# Fitting a nanobody to a helical site on a response regulator

The target, a response regulator, presents a mostly helical site where hydrophobic side chains lie among charged and polar ones. A binder has to cover the greasy surface while compensating any polar groups it shields from water.

Target sequence: MSSVHNTPNFDGWRALILHRPHQNVDALFAQCARIGIAAEQAWPDFPRDRSAEEFNVLLIDADMGHDEQFPWRQGEAPLPMIALIGSEAPGRIAWTIAQGADAQLLKPIGSAGLYSALMVASHSFVRRRALDRDVAALKDRLARRQELAEATALLMLRKNCGASEAYQHLRLTAMSRSCSIEDVAAAIVQEFENHGLKNADHGR

Starting nanobody: QLQLVESGGGLVQAGGSMRLSCAASRNKPFHEIGWHRQAPGKQRELVAKIEVKRPQFADSVKGRFTISRDNTKNTVYLQMNSLKVEDTAVYYCAAITLLGYFEYWGQGTQVTVSS

Predicted starting complex, target first:
């Protein structure tokens, strides 16, 4: 008798298999059925009338795949991806890496392997989504710091005052309007940009 | 685009009171926002304004008018008490942006004080 406390459960998942009809696809349908996954097959493109949110995992054909199959930018798949690989040609492997494949299955597809690929893909996807979110948040924080510095400088120039006095003005304005100092800074930068656009010359 | 919309004007007897409202279409901080008025045949003049939290008033209305802000409604109010016939004018809401490059005006609301 064995027990596994945190075994992933894929029952009720929906899978899209982006591959030509083939005995490899038939094998995938059989494995999906045993796991409790509802699978659909499409080729060559991700269906235009469907959303990625309708599926829990995407299986792609690395041998015949190309960038135009997907409605998202390369490497930005919004769901776990498993690459189906028959040829280990370096160019095809490079393509799967560029697409951001989270796991792989070697062809020919047999009676096993999908469950472990799903475990790896699911884990990898969660990690990459968390990293993407963290990077986006850090970039936003950096942009807001730059904007605050720019707003301070603009106030120094317009009010003919020092940085400390300009920053105090930002703070007092934010407090007076019950908004963040970043909101005040954004309004200042936007005003300066609007002023520049209104007075812009068409130079070369 | 920011819009300022005045309301609350109308007819009132001398000695009466009236409250004007200026609603901004967006929650946007200003260097100052306030009220101007233009009586028939006269130049437009400042009545009251708020620069940050410091209200300022024209001498002709000091002690009779007050100005306040409600940030939750994005609205500035002019409370006018002890109204005189000479207070009859079109009252305009106006705002100056944080760097001072742009000035926004409402369309105005008529206040008529009868004797």
């Amino acid at each position: 008798m064995s027990s596994v406390h945190n075994t992933p459960n894929f029952d009720g998942w929906r899978a899209l298999i982006l591959h030509r009809p083939h005995q490899n696809v038939d094998a995938l349908f059989a494995q999906c059925a045993r796991i409790g996954i509802a699978a659909e097959q499409a080729w060559p493109d991700f269906p235009r009338d469907r959303s990625a949110e309708e599926f829990n995992v995407l299986l792609i054909d690395a041998d015949m795949g190309h960038d135009e199959q997907f409605p998202w930018r390369q490497g930005e798949a919004p769901l776990p991806m498993i690459a189906l690989i028959g040829s280990e040609a370096p160019g095809r492997i490079a393509w799967t890496i560029a697409q951001g494949a989270d796991a792989q299955l070697l062809k020919p597809i047999g009676s096993a392997g999908l469950y472990s690929a799903l475990m790896v893909a699911s884990h990898s996807f969660v990690r990459r989504r968390a990293l993407d979110r963290d990077v986006a948040a850090l970039k936003d924080r950096l942009a807001r710091r730059q904007e605050l510095a720019e707003a301070t400088a603009l106030l120094m120039l317009r009010k003919n005052c020092g940085a400390s006095e300009a920053y105090q003005h930002l703070r007092l304005t934010a407090m007076s309007r019950s908004c963040s100092i970043e909101d005040v800074a954004a309004a200042i930068v936007q005003e300066f940009e609007n002023h520049g656009l209104k007075n812009a010359d068409h130079g070369r | 685009q920011l819009q300022l919309v005045e309301s609350g004007g109308g007819l009132v007897q001398a000695g009466g009171s009236m409250r004007l409202s200026c609603a901004a279409s967006r929650n946007k901080p200003f260097h100052e926002i306030g009220w101007h008025r233009q009586a028939p045949g006269k130049q437009r003049e400042l009545v009251a304004k708020i620069e940050v939290k410091r209200p300022q008033f024209a001498d002709s209305v000091k002690g009779r008018f007050t100005i306040s802000r409600d940030n939750t409604k994005n609205t500035v109010y002019l409370q006018m008490n002890s109204l005189k016939v000479e207070d009859t004018a079109v009252y305009y809401c106006a705002a100056i942006t944080l760097l001072g490059y742009f000035e926004y005006w409402g369309q105005g609301t008529q206040v008529t004080v009868s004797s």

All structures and outcomes here are computed from models of the interface, not measured. Numbering is sequential along each chain, with no antibody scheme; residues cited above 150 are the target's, and the rest are the binder's. The baseline is the best design so far.

## 1. Tyrosine in place of Leu99

Leu99, in CDR3, nestles among target Leu154, Leu155, Arg158, Ile188, Glu191 and Phe192, and its backbone hydrogen-bonds to Arg158 and Glu191. If tyrosine goes in, the baseline is predicted to remain the better binder by far. The variant has no reliable pose; a long, rigid phenol may not fit this pocket.

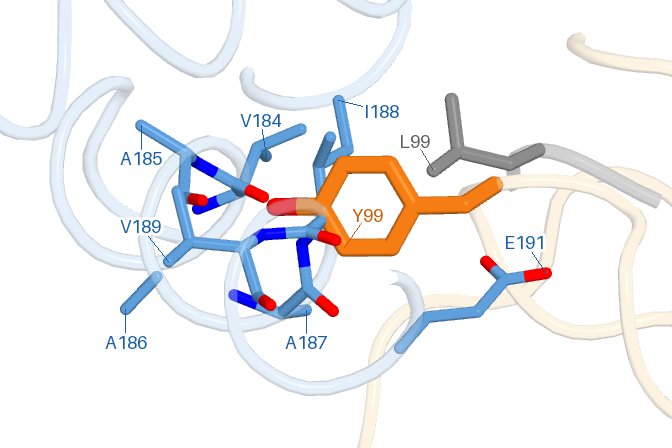
Tyrosine (orange) in place of Leu99 (gray), overlaid on the baseline pose near target Ile188 and Glu191 (blue). Dashes in these pictures mark polar contacts in a single prediction; the text goes by what most predictions agree on, which may be fewer bonds.

## 2. Aspartate in place of His31

His31, in CDR1, only grazes target Lys159 and His169. Carrying aspartate, the nanobody is expected to bind more strongly, and it becomes the baseline. Asp31 forms a salt bridge with Lys159 and a hydrogen bond to His169. This pairing probably outweighs the loss of Val52's backbone hydrogen bond to target Ser176.

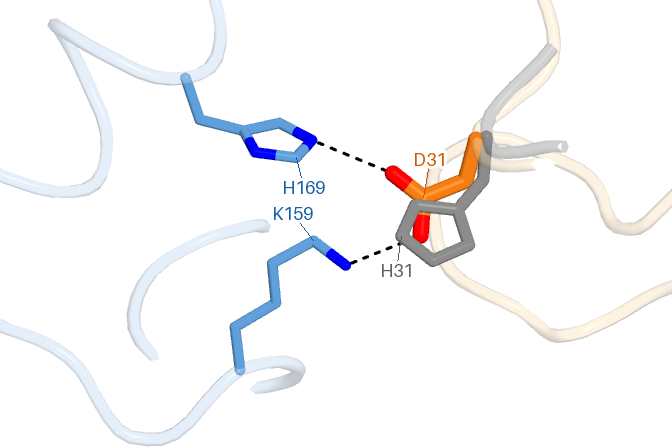
Aspartate in place of His31, with target Lys159 and His169.

## 3. Isoleucine in place of Leu99

Leu99 still occupies the pocket between target Leu155 and Ile188. Incorporating isoleucine sharply reduces predicted affinity, and no dependable complex emerges. The two side chains are isomers, so shape is the likely problem: isoleucine branches closer to the backbone.

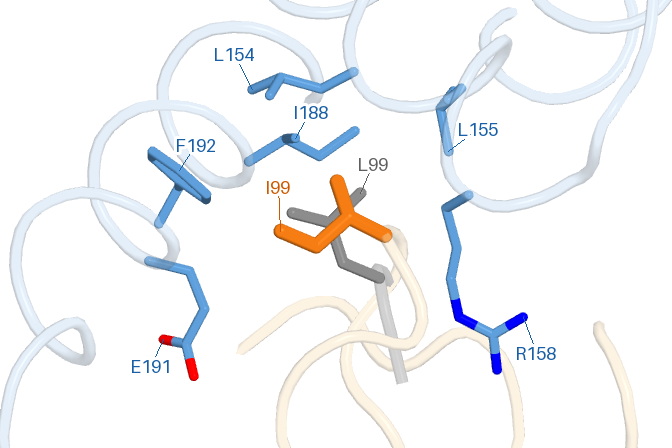
Isoleucine in place of Leu99, among target Leu154, Leu155, Ile188 and Phe192.

## 4. Serine in place of Val52, leucine in place of Gly100

Val52, in CDR2, rests against target His169, Leu172 and Thr173, while the backbone of Gly100, in CDR3, hydrogen-bonds to Glu191. The double variant is predicted to bind much less strongly. Its placement is uncertain, and either lost hydrophobic packing at 52 or crowding at 100 could be responsible.

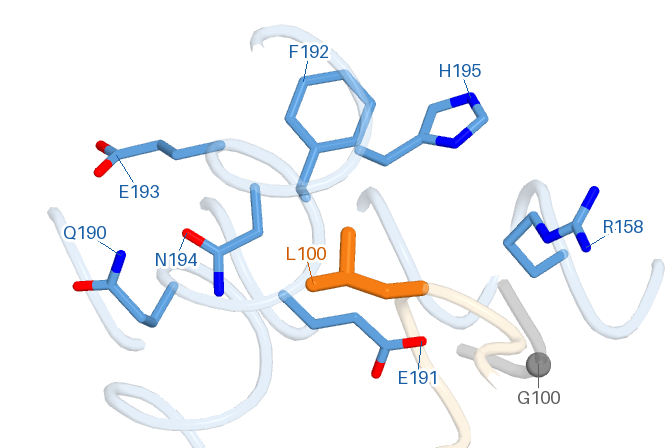
Leucine in place of Gly100, overlaid on the baseline pose near target Arg158 and Glu191.

## 5. Histidine in place of Gly100

Here Gly100, with its backbone bond to target Glu191, changes alone. Carrying histidine, the nanobody binds far worse than the baseline in the model. It cannot be placed reliably, perhaps because the loop has no room for a ring.

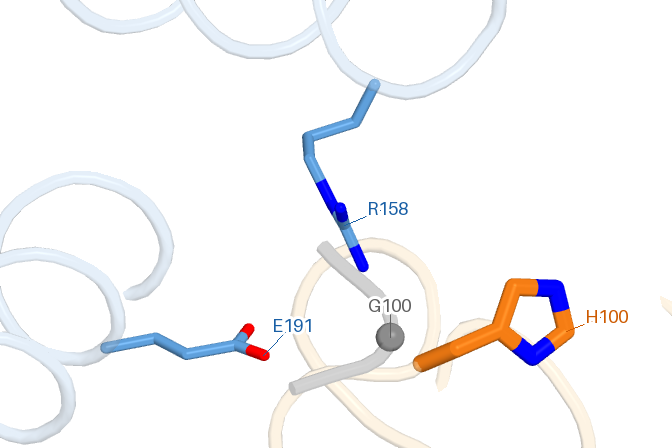
Histidine in place of Gly100, overlaid on the baseline pose beside target Arg158 and Glu191.

## 6. Alanine in place of Gly100

Alanine adds just a methyl group where Gly100 meets target Glu191. The computed effect on binding is a large reduction, again without a trustworthy pose. Since small and large replacements fare alike, the loop may need a backbone conformation that only glycine adopts easily.

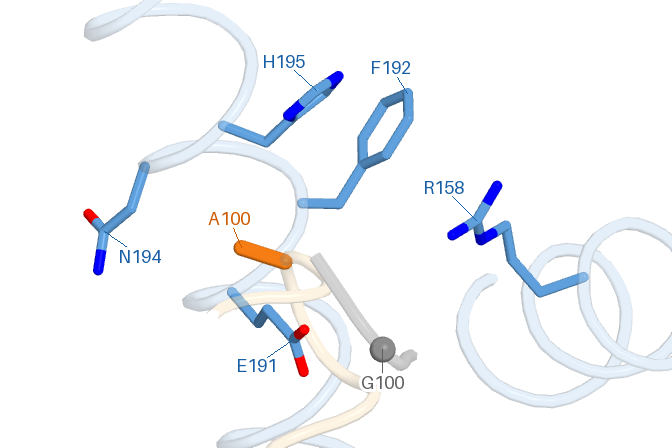
Alanine in place of Gly100, overlaid on the baseline pose near target Glu191, Phe192 and His195.

## 7. Glutamine in place of Leu98

Leu98, in CDR3, lies against target Ile188 and hydrogen-bonds through its backbone to Glu191. If this change goes ahead, the baseline is expected to stay far ahead. The binding geometry is unresolved, but a polar amide is plausibly a poor partner for Ile188.

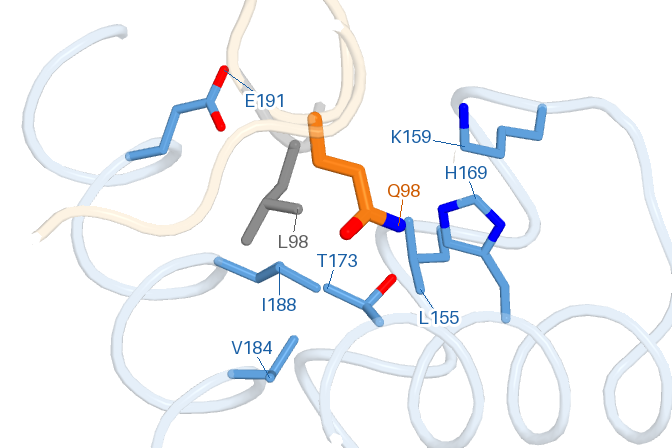
Glutamine in place of Leu98, overlaid on the baseline pose near target Val184, Ile188 and Glu191.

## 8. Proline in place of Leu98, leucine in place of Tyr101

Both CDR3 residues make backbone hydrogen bonds to target Glu191. Leu98 also touches Ile188, and Tyr101 covers Arg158, Glu191 and His195. Carrying both changes, the nanobody is predicted to be a far weaker binder, with no credible pose. Proline lacks a backbone NH and leucine lacks tyrosine's broad face; either could matter.

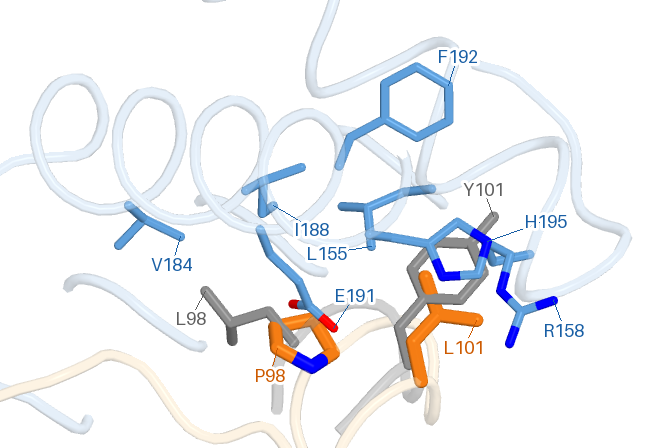
Proline in place of Leu98 and leucine in place of Tyr101, overlaid on the baseline pose near target Ile188, Glu191 and His195.

## 9. Isoleucine in place of Leu99, glutamine in place of Phe102

Leu99 fills its pocket, and Phe102, further along CDR3, leans on target Glu191, Asn194 and His195. Incorporating both changes greatly reduces modelled affinity and leaves the pose uncertain. Isoleucine alone causes a large loss in step 3, so glutamine's contribution is unknown.

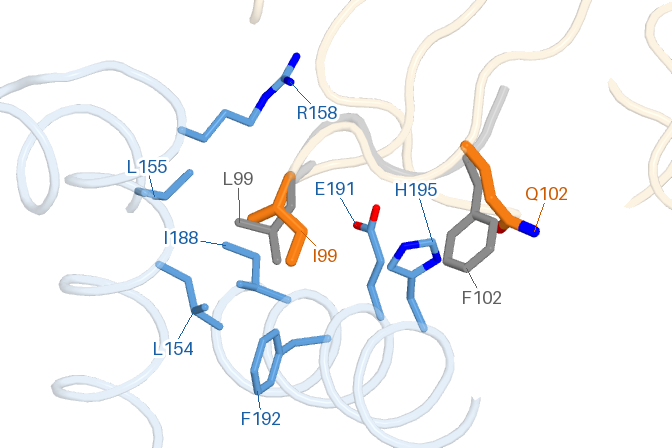
Isoleucine in place of Leu99 and glutamine in place of Phe102, with target Leu155, Glu191 and His195.

## 10. Asparagine in place of Leu99

Leu99's neighbors include the hydrophobic target residues Leu154, Leu155 and Phe192. The asparagine variant is expected to bind far less strongly. No convincing complex results. Asparagine roughly mimics leucine's shape, but burying its amide is probably costly.

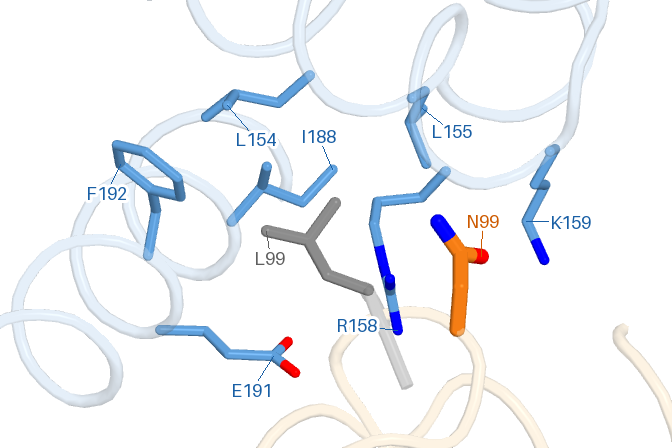
Asparagine in place of Leu99, overlaid on the baseline pose among target Leu154, Leu155 and Phe192.

## 11. Isoleucine in place of Pro29

In the baseline, Pro29 of CDR1 touches target Ala187. Carrying isoleucine, the nanobody is predicted to bind better, and the change is kept. Ile29 reaches Arg177, Asp183 and Val184 as well as Ala187, which Leu98 now also touches. The larger side chain seems to cover this patch more fully.

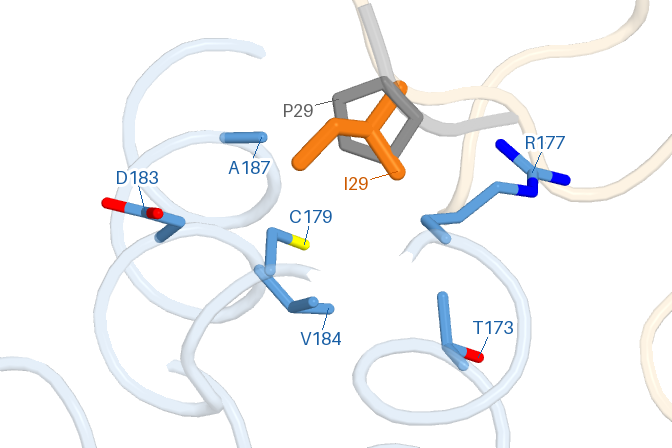
Isoleucine in place of Pro29, with target Arg177, Asp183, Val184 and Ala187.

## 12. Isoleucine in place of Phe30, tryptophan in place of Tyr101

Phe30, in CDR1, brushes target Arg177, while Tyr101 lies over Arg158, Glu191 and His195. Judged against the baseline, the predicted effect on binding is a large reduction.

Trp101 keeps Glu191 and His195 but trades Arg158 for Phe192. Ile30's backbone hydrogen-bonds to Arg177, and framework Asn71 gains a bond to Ser176. Meanwhile, framework Arg69 loses its contacts with Ser176 and Arg177, and Val52 leaves His169. The losses may outweigh the gains, though neither change can be singled out.

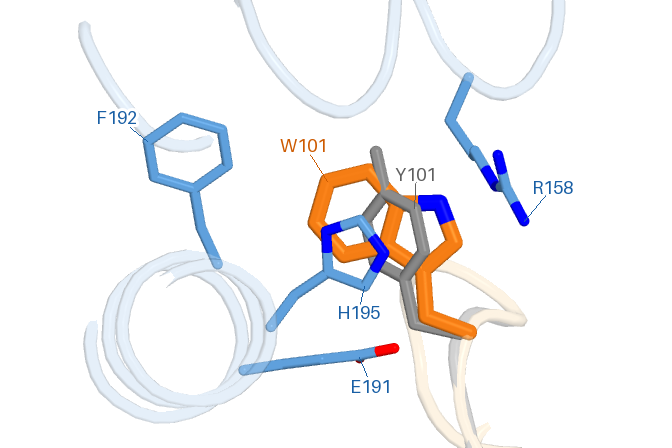
Tryptophan in place of Tyr101, with target Arg158, Glu191, Phe192 and His195.

## 13. Glutamate in place of Ile33, glycine in place of Arg54

Neither Ile33 in CDR1 nor Arg54 in CDR2 touches the target consistently. If both changes go ahead, the baseline is predicted to be outperformed, so both are carried forward. Glu33 forms a salt bridge with target Arg177, Gly54 makes no lasting contact, and Val52 loses Thr173. The bridge is a plausible cause, but removing arginine's positive charge or loosening CDR2 could also help.

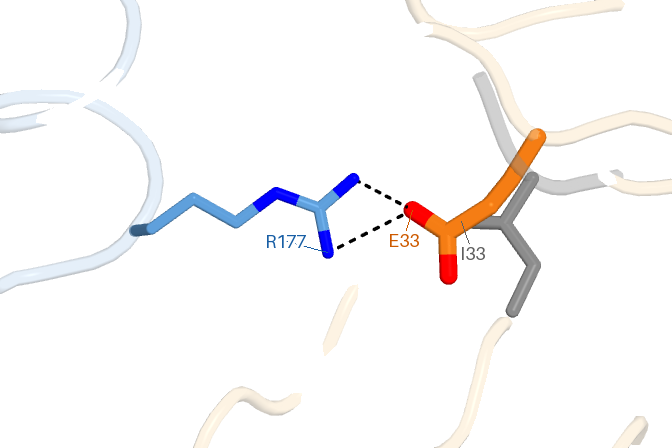
Glutamate in place of Ile33, with target Arg177.

## 14. Glutamate in place of Asp31, phenylalanine in place of Leu99

Asp31 pairs with target Lys159 and His169, and Leu99 sits in its hydrophobic pocket. Carrying both replacements, the nanobody is modelled as a much weaker binder than the baseline. Glu31 keeps aspartate's partners, whereas Phe99 loses Leu155. Nearby, Leu98 leaves Ala187 and Tyr101 shifts from Arg158 to Phe192. This suggests the ring unsettles CDR3, although the changes are not tested separately.

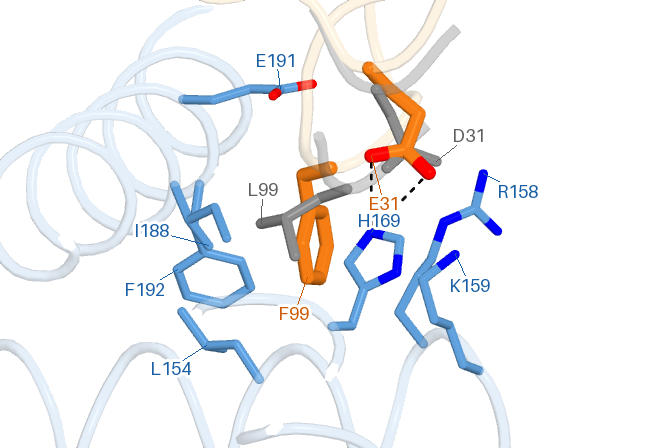
Glutamate in place of Asp31 and phenylalanine in place of Leu99, with target Lys159, His169, Ile188 and Phe192.

## 15. Valine in place of Leu99

Leu99 extends to target Leu154, Leu155 and Phe192. Incorporating valine lowers computed affinity steeply. Val99 keeps the backbone bonds to Arg158 and Glu191 but no longer touches those hydrophobic residues, probably because it is too short. A new Gly100 backbone bond to Arg158 and a Tyr101 contact with Phe192 apparently cannot compensate.

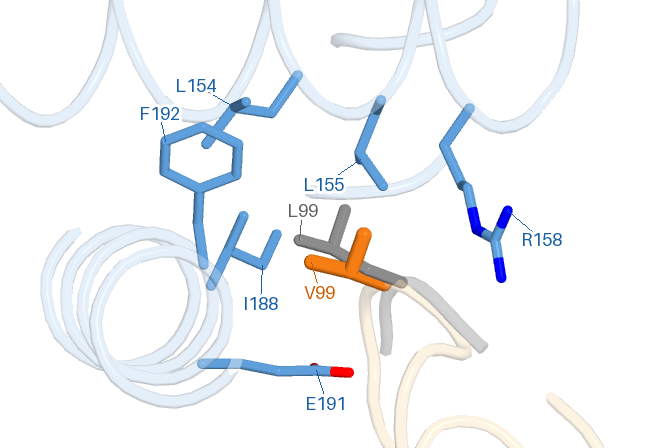
Valine in place of Leu99, among target Leu154, Leu155, Ile188 and Phe192.

## What the predictions favor

The best design comes from step 13 and is predicted to bind far better than the start. It carries Ile29, Asp31, Glu33 and Gly54.

Final sequence: QLQLVESGGGLVQAGGSMRLSCAASRNKIFDEEGWHRQAPGKQRELVAKIEVKGPQFADSVKGRFTISRDNTKNTVYLQMNSLKVEDTAVYYCAAITLLGYFEYWGQGTQVTVSS

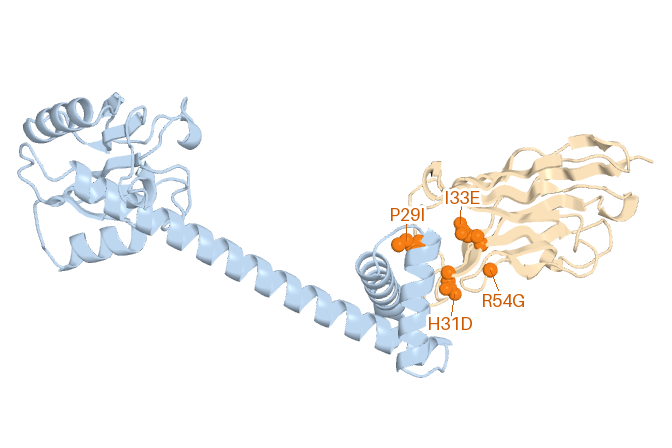
The final complex, with the target pale blue, the binder pale orange and side chains that differ from the start as orange spheres.

The predictions favor a CDR3 whose backbone, from Leu98 to Tyr101, hydrogen-bonds to target Glu191, flanked by Thr97 and Phe102. They prefer leucine at 98 and 99 and glycine at 100. Aromatic, beta-branched or polar residues at 99, added bulk at 100 and glutamine at 98 all fare poorly. Support for Tyr101 and Phe102 is less direct, since neither changes alone.

In CDR1, the models favor a hydrophobic side chain at 29 against target Val184, and acidic ones facing the target's basic residues: Asp31 for Lys159 and, tested only with Gly54, Glu33 for Arg177. Val52, Arg69 and Asn71 complete the interface along target His169 to Arg177.